The binder, a 66-residue miniprotein, covered a patch made mostly of loops on the gliding motility lipoprotein GldH from a Flavobacteriales bacterium. That surface mixed aromatic and other nonpolar side chains with polar and charged ones.

Target sequence: MKLSDGILIFVLVFISCDNNIVFDDYKTFENQTWSADSSVIFSYSVIDTTSQNQLVIKVRHTTNYMFQNLFLFVKTEKTDTLELLLANKEGEWLGNGIGDVREVELVYRKDKVFAKKEDFTFEIEQAMRYGQFEKIQHLNNIKAIGLSIQKQND

Starting binder: MTDEEILKEFVEELKENPNPKLVIKIRKFLKDDEELRKRFVELLEEDEEAEQFAIVFTEEGFKYFQ

Predicted starting complex, target first:
Amino acid sequence: MKLSDGILIFVLVFISCDNNIVFDDYKTFENQTWSADSSVIFSYSVIDTTSQNQLVIKVRHTTNYMFQNLFLFVKTEKTDTLELLLANKEGEWLGNGIGDVREVELVYRKDKVFAKKEDFTFEIEQAMRYGQFEKIQHLNNIKAIGLSIQKQND
Amino acid sequence: MTDEEILKEFVEELKENPNPKLVIKIRKFLKDDEELRKRFVELLEEDEEAEQFAIVFTEEGFKYFQ
């Protein structure tokens, strides 16, 4: 068996794993800095009104990010405050990656049915705060924030 | 090493490779010693490259980021 045959087998296995994603987008931040004034809006044009979906928030950060957490404001029909953990209590990264970048995924919503064929909007901003009142104006070492909408196979 | 020498070493470590493990290590050294914490914040603020890290070690940063 040629070495090239083994490589083809591995490629085919990897390709078969991603059929349920109906929306996947990222906002990349200049200089890896997420400004307190820079909310990100994702808009998904709904076609399937019967399937259940999950909404997954994705964060890409560098290994020089100084905090164990990332607070987020998420606005859909309602506004939610989320705490996303990027590192555990010992300071070990929870996200996937090799080198100086990690990606953390949070399942924000499950069993979501989009009842109408209309645009669904998802607005997100960093809510990291210094003390009791102000956002960190320039949150360093955040490369990107993303939304993935994935059809559930139940 | 004196406390002052240890704090200065932490400033250099933060400049070289900031990360949560280092922040946790430094916070454990500072404990609830208000004067030591204030001295460390002063050292960070005096260094142009390190002042960006001072927010994490202020009294409010201690309460809200760990």

Nothing here was measured; the structures and binding effects alike are computational predictions.

At the start, binder residues 17 to 24, running from a loop into helix 2, met target N64, M66, E90, G91 and W93. Binder residues 53 to 65, in and around helices 4 and 5, lay against target M66, F67, M128 to G131, and I136.

## Variant 1: F53V

Per the model, F53V probably left recognition of the target intact. In helix 4, valine still reached target M66 as phenylalanine had, suggesting that this contact did not need a ring. The starting binder remained the working design.

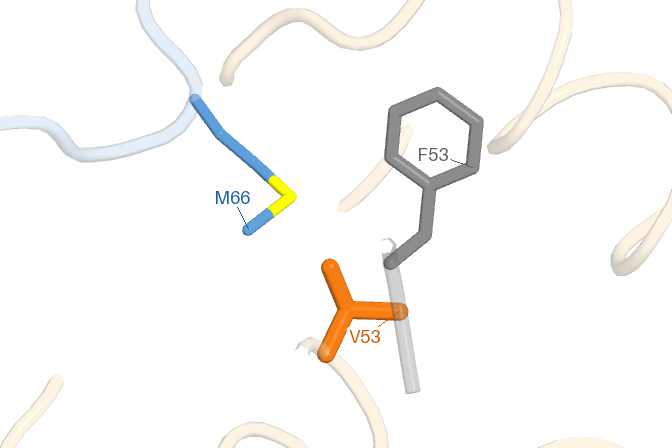
F53V beside target M66, with the old side chain in gray, the new one in orange and the target in blue. In every panel, a dashed line is a polar contact in that particular model; only those that persist from model to model count as bonds in the text.

## Variant 2: I55N

The I55N variant was expected to bind more strongly than the working design. In helix 4, isoleucine had rested against target Y130 and I136. Asparagine kept Y130 and traded I136 for a hydrogen bond to target E134, a plausible source of the gain, while binder V23 picked up target M66. The edit was kept.

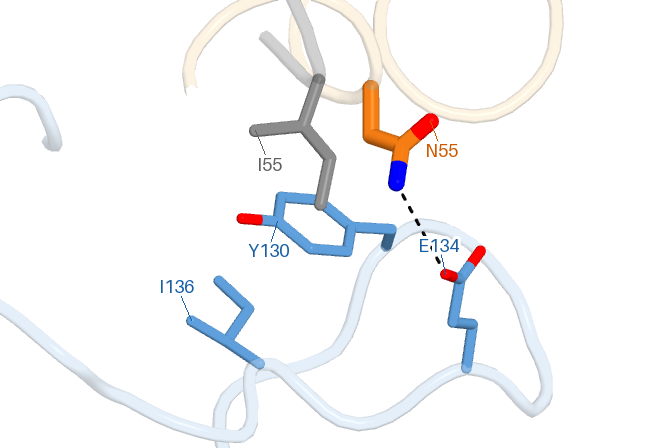
I55N with target Y130, E134 and I136.

## Variant 3: F65L

Predicted affinity went up with F65L. Both side chains touched target F67 and Y130 from the binder's terminal loop. The smaller leucine may have let its neighbours settle, since binder Y64 now reached target Q132 and binder Q66 formed a main-chain hydrogen bond with target Q68. Leucine was carried forward.

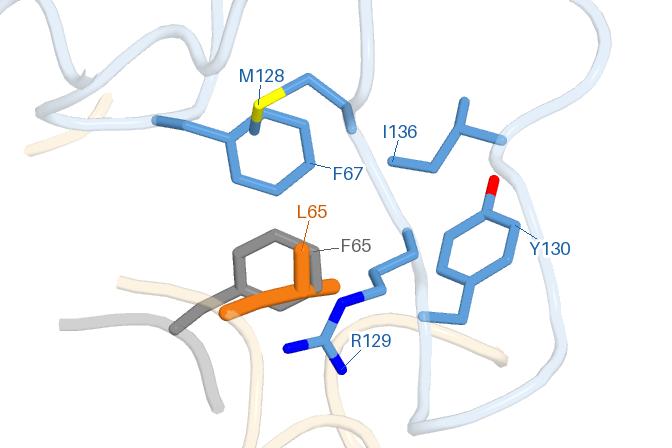
F65L among target F67, M128, R129, Y130 and I136.

## Variant 4: Y64S

In the model, Y64S probably impaired recognition. The helix 5 tyrosine had spanned target R129, G131 and Q132. Serine kept only G131, hydrogen bonding to its backbone, and the bond between binder Q66 and target Q68 disappeared. One new hydrogen bond apparently could not replace a broad ring, and tyrosine stayed.

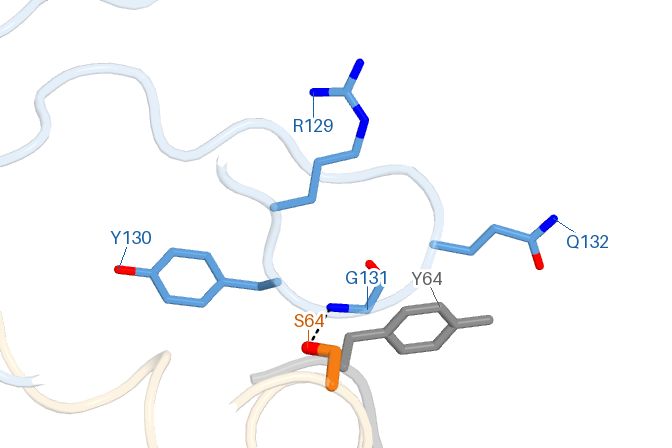
Y64S against target R129 to Q132.

## Variant 5: N55H, Y64D, L65F

Together, N55H, Y64D and L65F were expected to weaken binding greatly. Histidine still met target Y130, and phenylalanine target F67 and Y130. Aspartate, like serine, bonded to the target G131 backbone but lost R129 and Q132. Removing the tyrosine and restoring phenylalanine probably both hurt, though their shares could not be separated. None was kept.

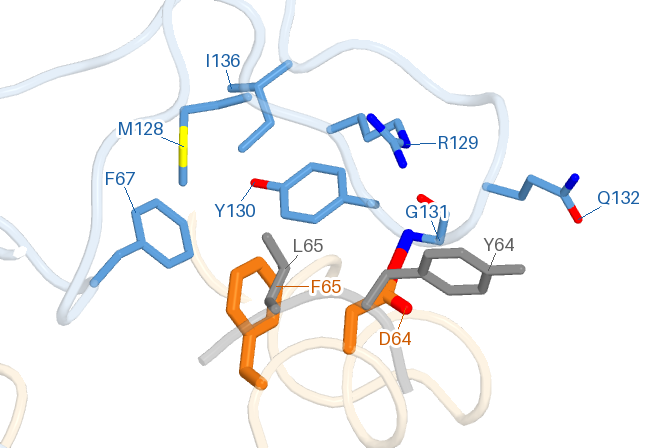
L65F and Y64D with target F67, M128 to Q132, and I136.

## Variant 6: Q66R

Predicted affinity stayed about the same with Q66R. At the binder's C-terminus, arginine preserved the main-chain bond to target Q68 and added a salt bridge to target E83. Such pairs often barely repay the cost of shedding water, which may have applied here. Glutamine was retained.

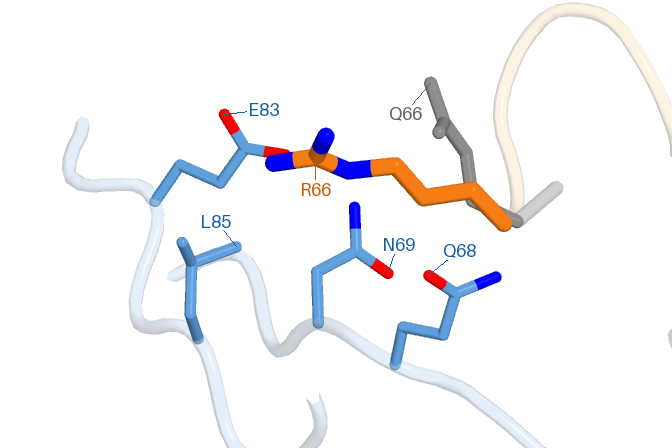
Q66R near target Q68, N69, E83 and L85.

## Variant 7: K21E, Y64H

Per the model, K21E with Y64H probably impaired recognition severely. The helix 2 lysine had touched target G91 and E92, whereas glutamate put a like charge beside E92. Histidine at binder position 64 held target G131 but lost R129 and Q132. Repulsion, the smaller ring or both could have been responsible, and the pair was dropped.

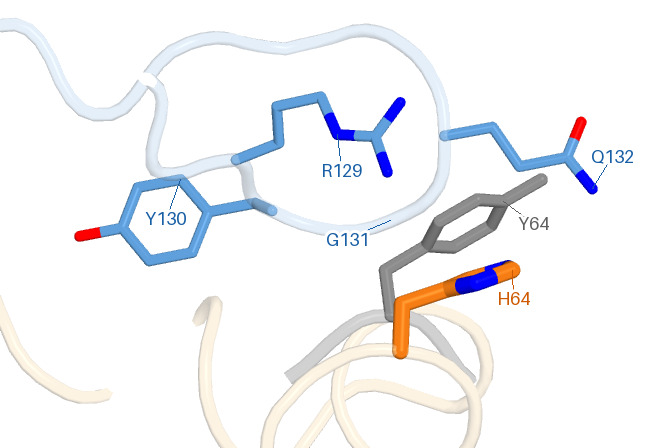
Y64H alongside target R129 to Q132.

## Variant 8: N17H, N55I, V56A

The variant combining N17H, N55I and V56A was expected to bind more strongly than the working design. The loop histidine kept asparagine's hydrogen bond to target N64 and added packing against target T63 and N64. Isoleucine regained target I136, while alanine in helix 4 only grazed target M66 and F67, where valine had made firm contact. All three were adopted, with no way to credit one alone.

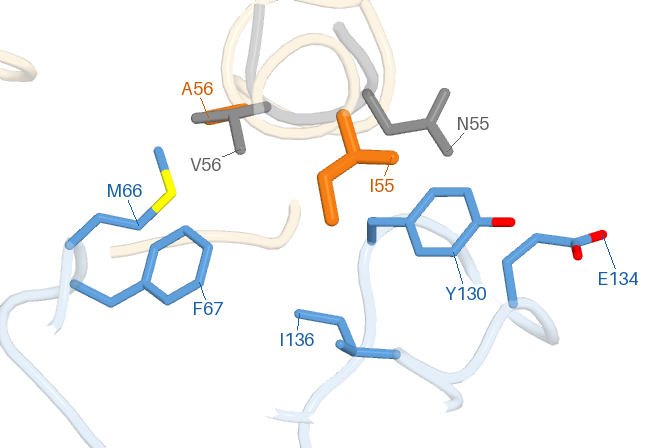
N55I and V56A with target M66, F67, Y130, E134 and I136.

## Variant 9: P20K

Predicted affinity fell sharply with P20K. In helix 2, proline had nestled among target M66, F67, A87, G91 and W93. Lysine kept most of these and gained a main-chain bond to target Y65, but lost A87, and binder H17 let go of target N64. This largely nonpolar site seemed to suit a compact, rigid ring, so proline stayed.

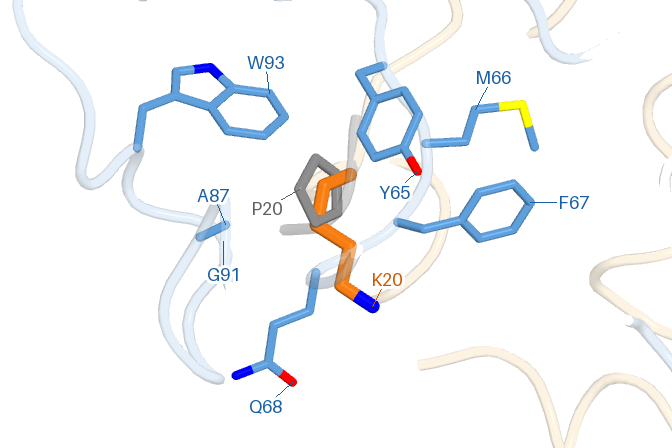
P20K amid target Y65 to Q68, A87, G91 and W93.

## Variant 10: N19S

N19S probably left modelled recognition intact. Asparagine and serine alike only brushed target T63, Y65 and M66 from the binder loop, so there was presumably little to gain or lose. The edit was not taken up.

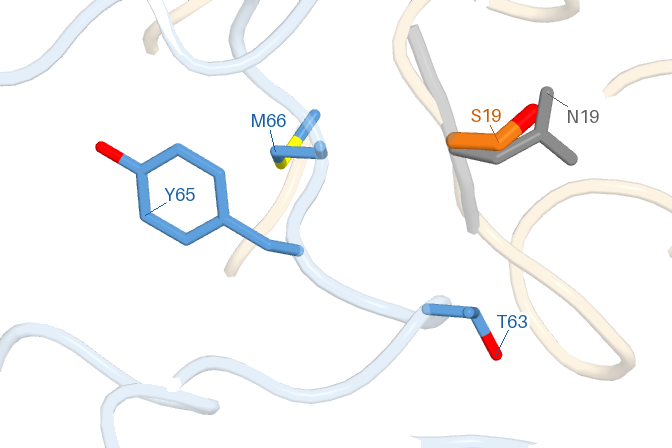
N19S near target T63, Y65 and M66.

## Variant 11: P18N

The P18N variant was expected to bind far more weakly than the working design. Asparagine kept proline's contact with target N64 and added target M66, yet binder H17 lost target N64 and binder I24 lost target E90. Proline's restricted backbone may have held this loop in register, and it was retained.

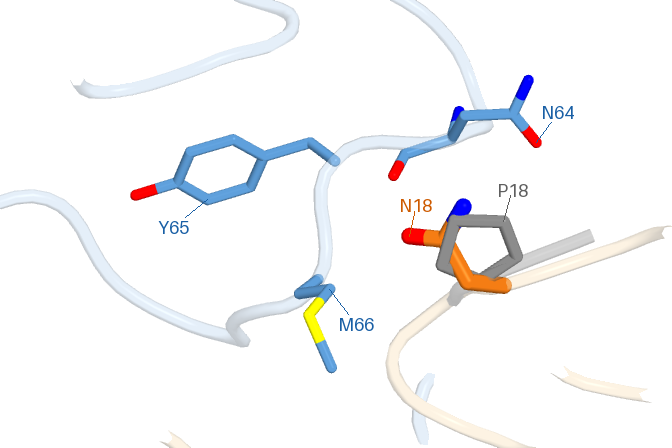
P18N beside target N64, Y65 and M66.

## Variant 12: K21H, I24L

Predicted affinity dropped steeply with K21H and I24L, both in helix 2. Histidine hydrogen bonded to the backbone of target E90, which lysine had only skimmed, while leucine largely gave up isoleucine's packing on that residue. These modest changes did not explain so large a loss. Both edits were discarded.

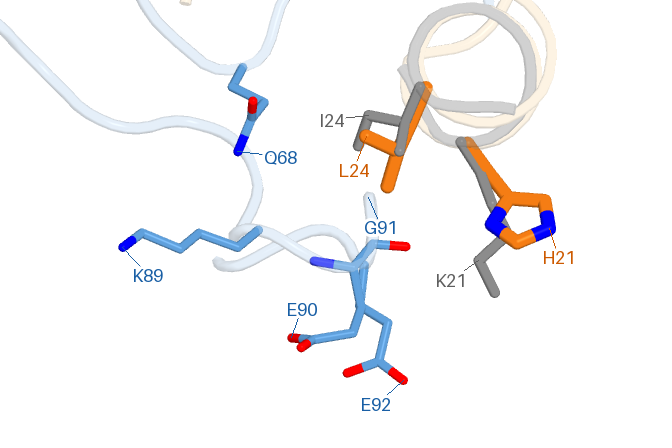
I24L and K21H with target Q68 and K89 to E92.

## Variant 13: L65V

Per the model, L65V probably damaged recognition badly. By now leucine touched target F67, R129, Y130 and I136, and valine reached only F67. The shorter, beta-branched side chain seemed unable to bridge the two target loops, so leucine stayed.

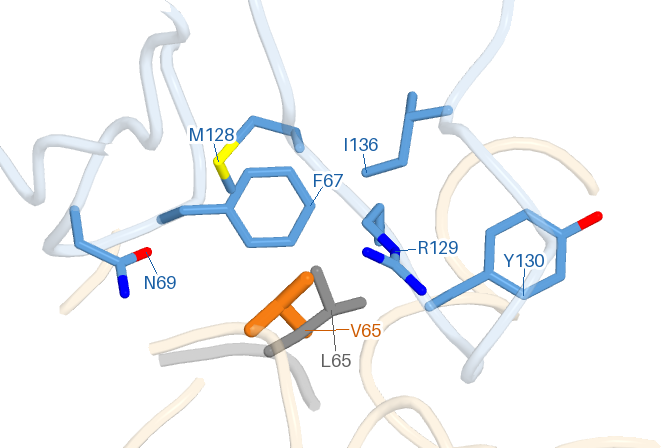
L65V among target F67, N69, M128 to Y130, and I136.

## Variant 14: K25R

The K25R variant was expected to bind on par with the working design. Neither side chain made lasting contact with the target from this helix 2 position, and the charge was conserved, which probably explained the indifference. Lysine remained.

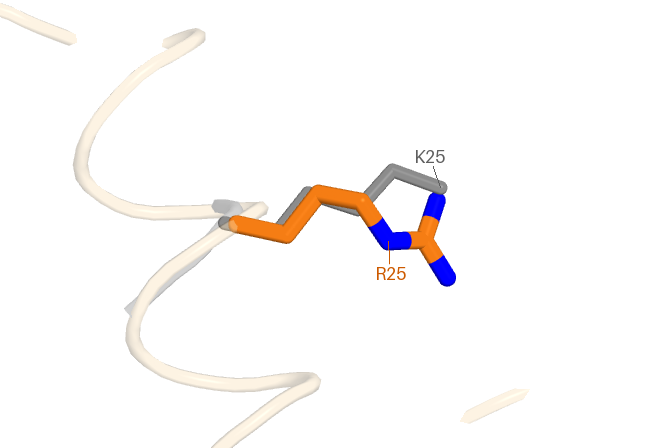
K25R, with no target residue close enough to draw.

## Variant 15: Q52T, Y64W

Predicted affinity rose with Q52T and Y64W. Threonine in helix 4 gave up glutamine's hydrogen bond to target N140. Tryptophan covered target R129 as well as Y130, G131 and Q132, the three that tyrosine touched at this stage. The broader ring was a plausible cause, although neither edit was tested alone. Both entered the working design.

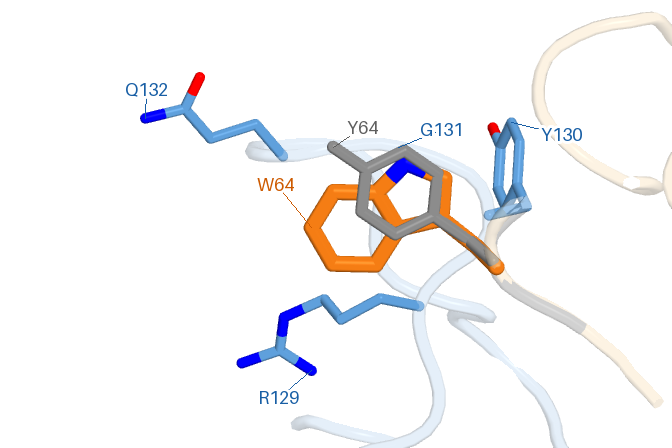
Y64W against target R129 to Q132.

## Variant 16: E9I, H17N, V23Y

In the model, E9I, H17N and V23Y together probably impaired recognition. Binder position 9, in helix 1, had no stable target contact either way. Asparagine kept the hydrogen bond to target N64 but lost histidine's packing on T63 and N64, while tyrosine in helix 2 added target F67 to valine's M66 contact. The lost packing may have mattered, but it was not isolated. The set was dropped.

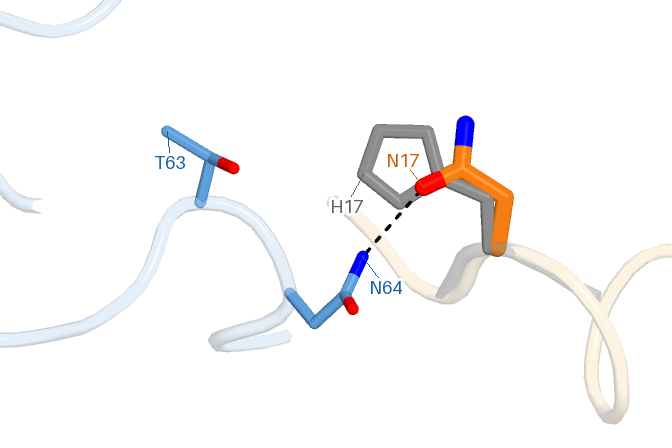
H17N beside target T63 and N64.

## Variant 17: A56Y

The A56Y variant was expected to bind much more weakly than the working design. Where alanine had scarcely met the target, tyrosine pressed on target M66, F67, Y130 and I136, and binder I55 lost its own contact with I136. The ring probably crowded the interface despite its extra contacts. Alanine stayed.

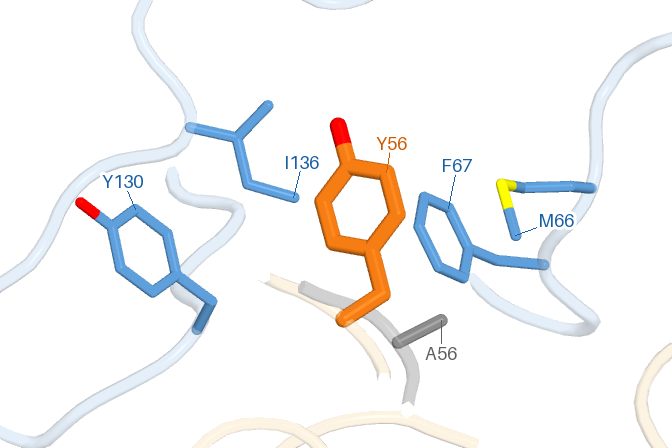
A56Y among target M66, F67, Y130 and I136.

## Variant 18: F53Y, W64T, L65I

Predicted affinity went far down with F53Y, W64T and L65I. Tyrosine kept the contact with target M66. Threonine exchanged tryptophan's coverage of target R129 to Q132 for a hydrogen bond to the G131 backbone, and isoleucine lost target R129 and I136. Those losses echoed Y64S and L65V, making them the likelier causes. None of the edits was kept.

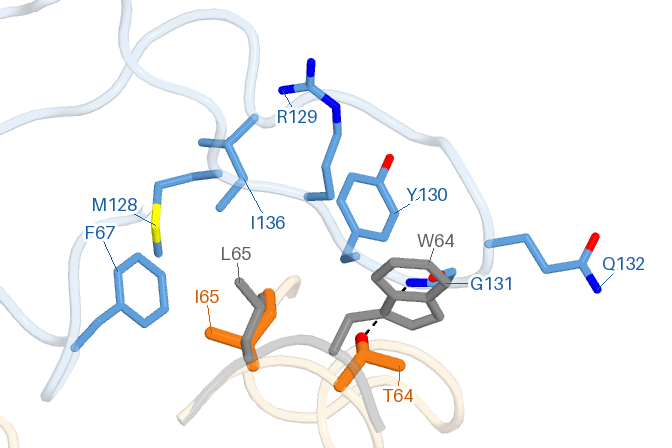
L65I and W64T with target F67, M128 to Q132, and I136.

## The final design

The best design was variant 15, predicted to bind far better than the start. It carried N17H, Q52T, V56A, Y64W and F65L, with position 55 back at isoleucine.

Final binder: MTDEEILKEFVEELKEHPNPKLVIKIRKFLKDDEELRKRFVELLEEDEEAETFAIAFTEEGFKWLQ

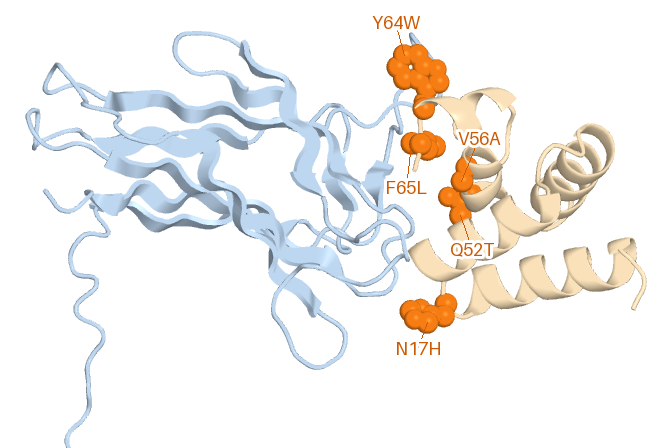
The final complex, with the target in pale blue, the binder in pale orange and side chains that differ from the start as orange spheres.

## What the target wanted

The predictions favored two binder regions flanking target M66 and F67. In one, P20 fitted against those residues and target W93, while binder P18 and H17 met target N64 and binder I24 met target E90. Both prolines mattered individually; the evidence for histidine and isoleucine came only from combined edits.

In the other, they favored a large aromatic at binder position 64 across target R129 to Q132, and leucine at 65 between target F67 and Y130. Binder position 56 suited a small side chain, 53 accepted phenylalanine or valine, and 55 accepted isoleucine or asparagine, with asparagine ahead in the only isolated comparison.

The predictions argued against replacing the prolines, shrinking binder position 64, shortening the leucine at 65, adding bulk at 56 and, less certainly, placing an acid near target E92. An added hydrogen bond or salt bridge was no assurance of better predicted binding, particularly when broad packing was given up for it.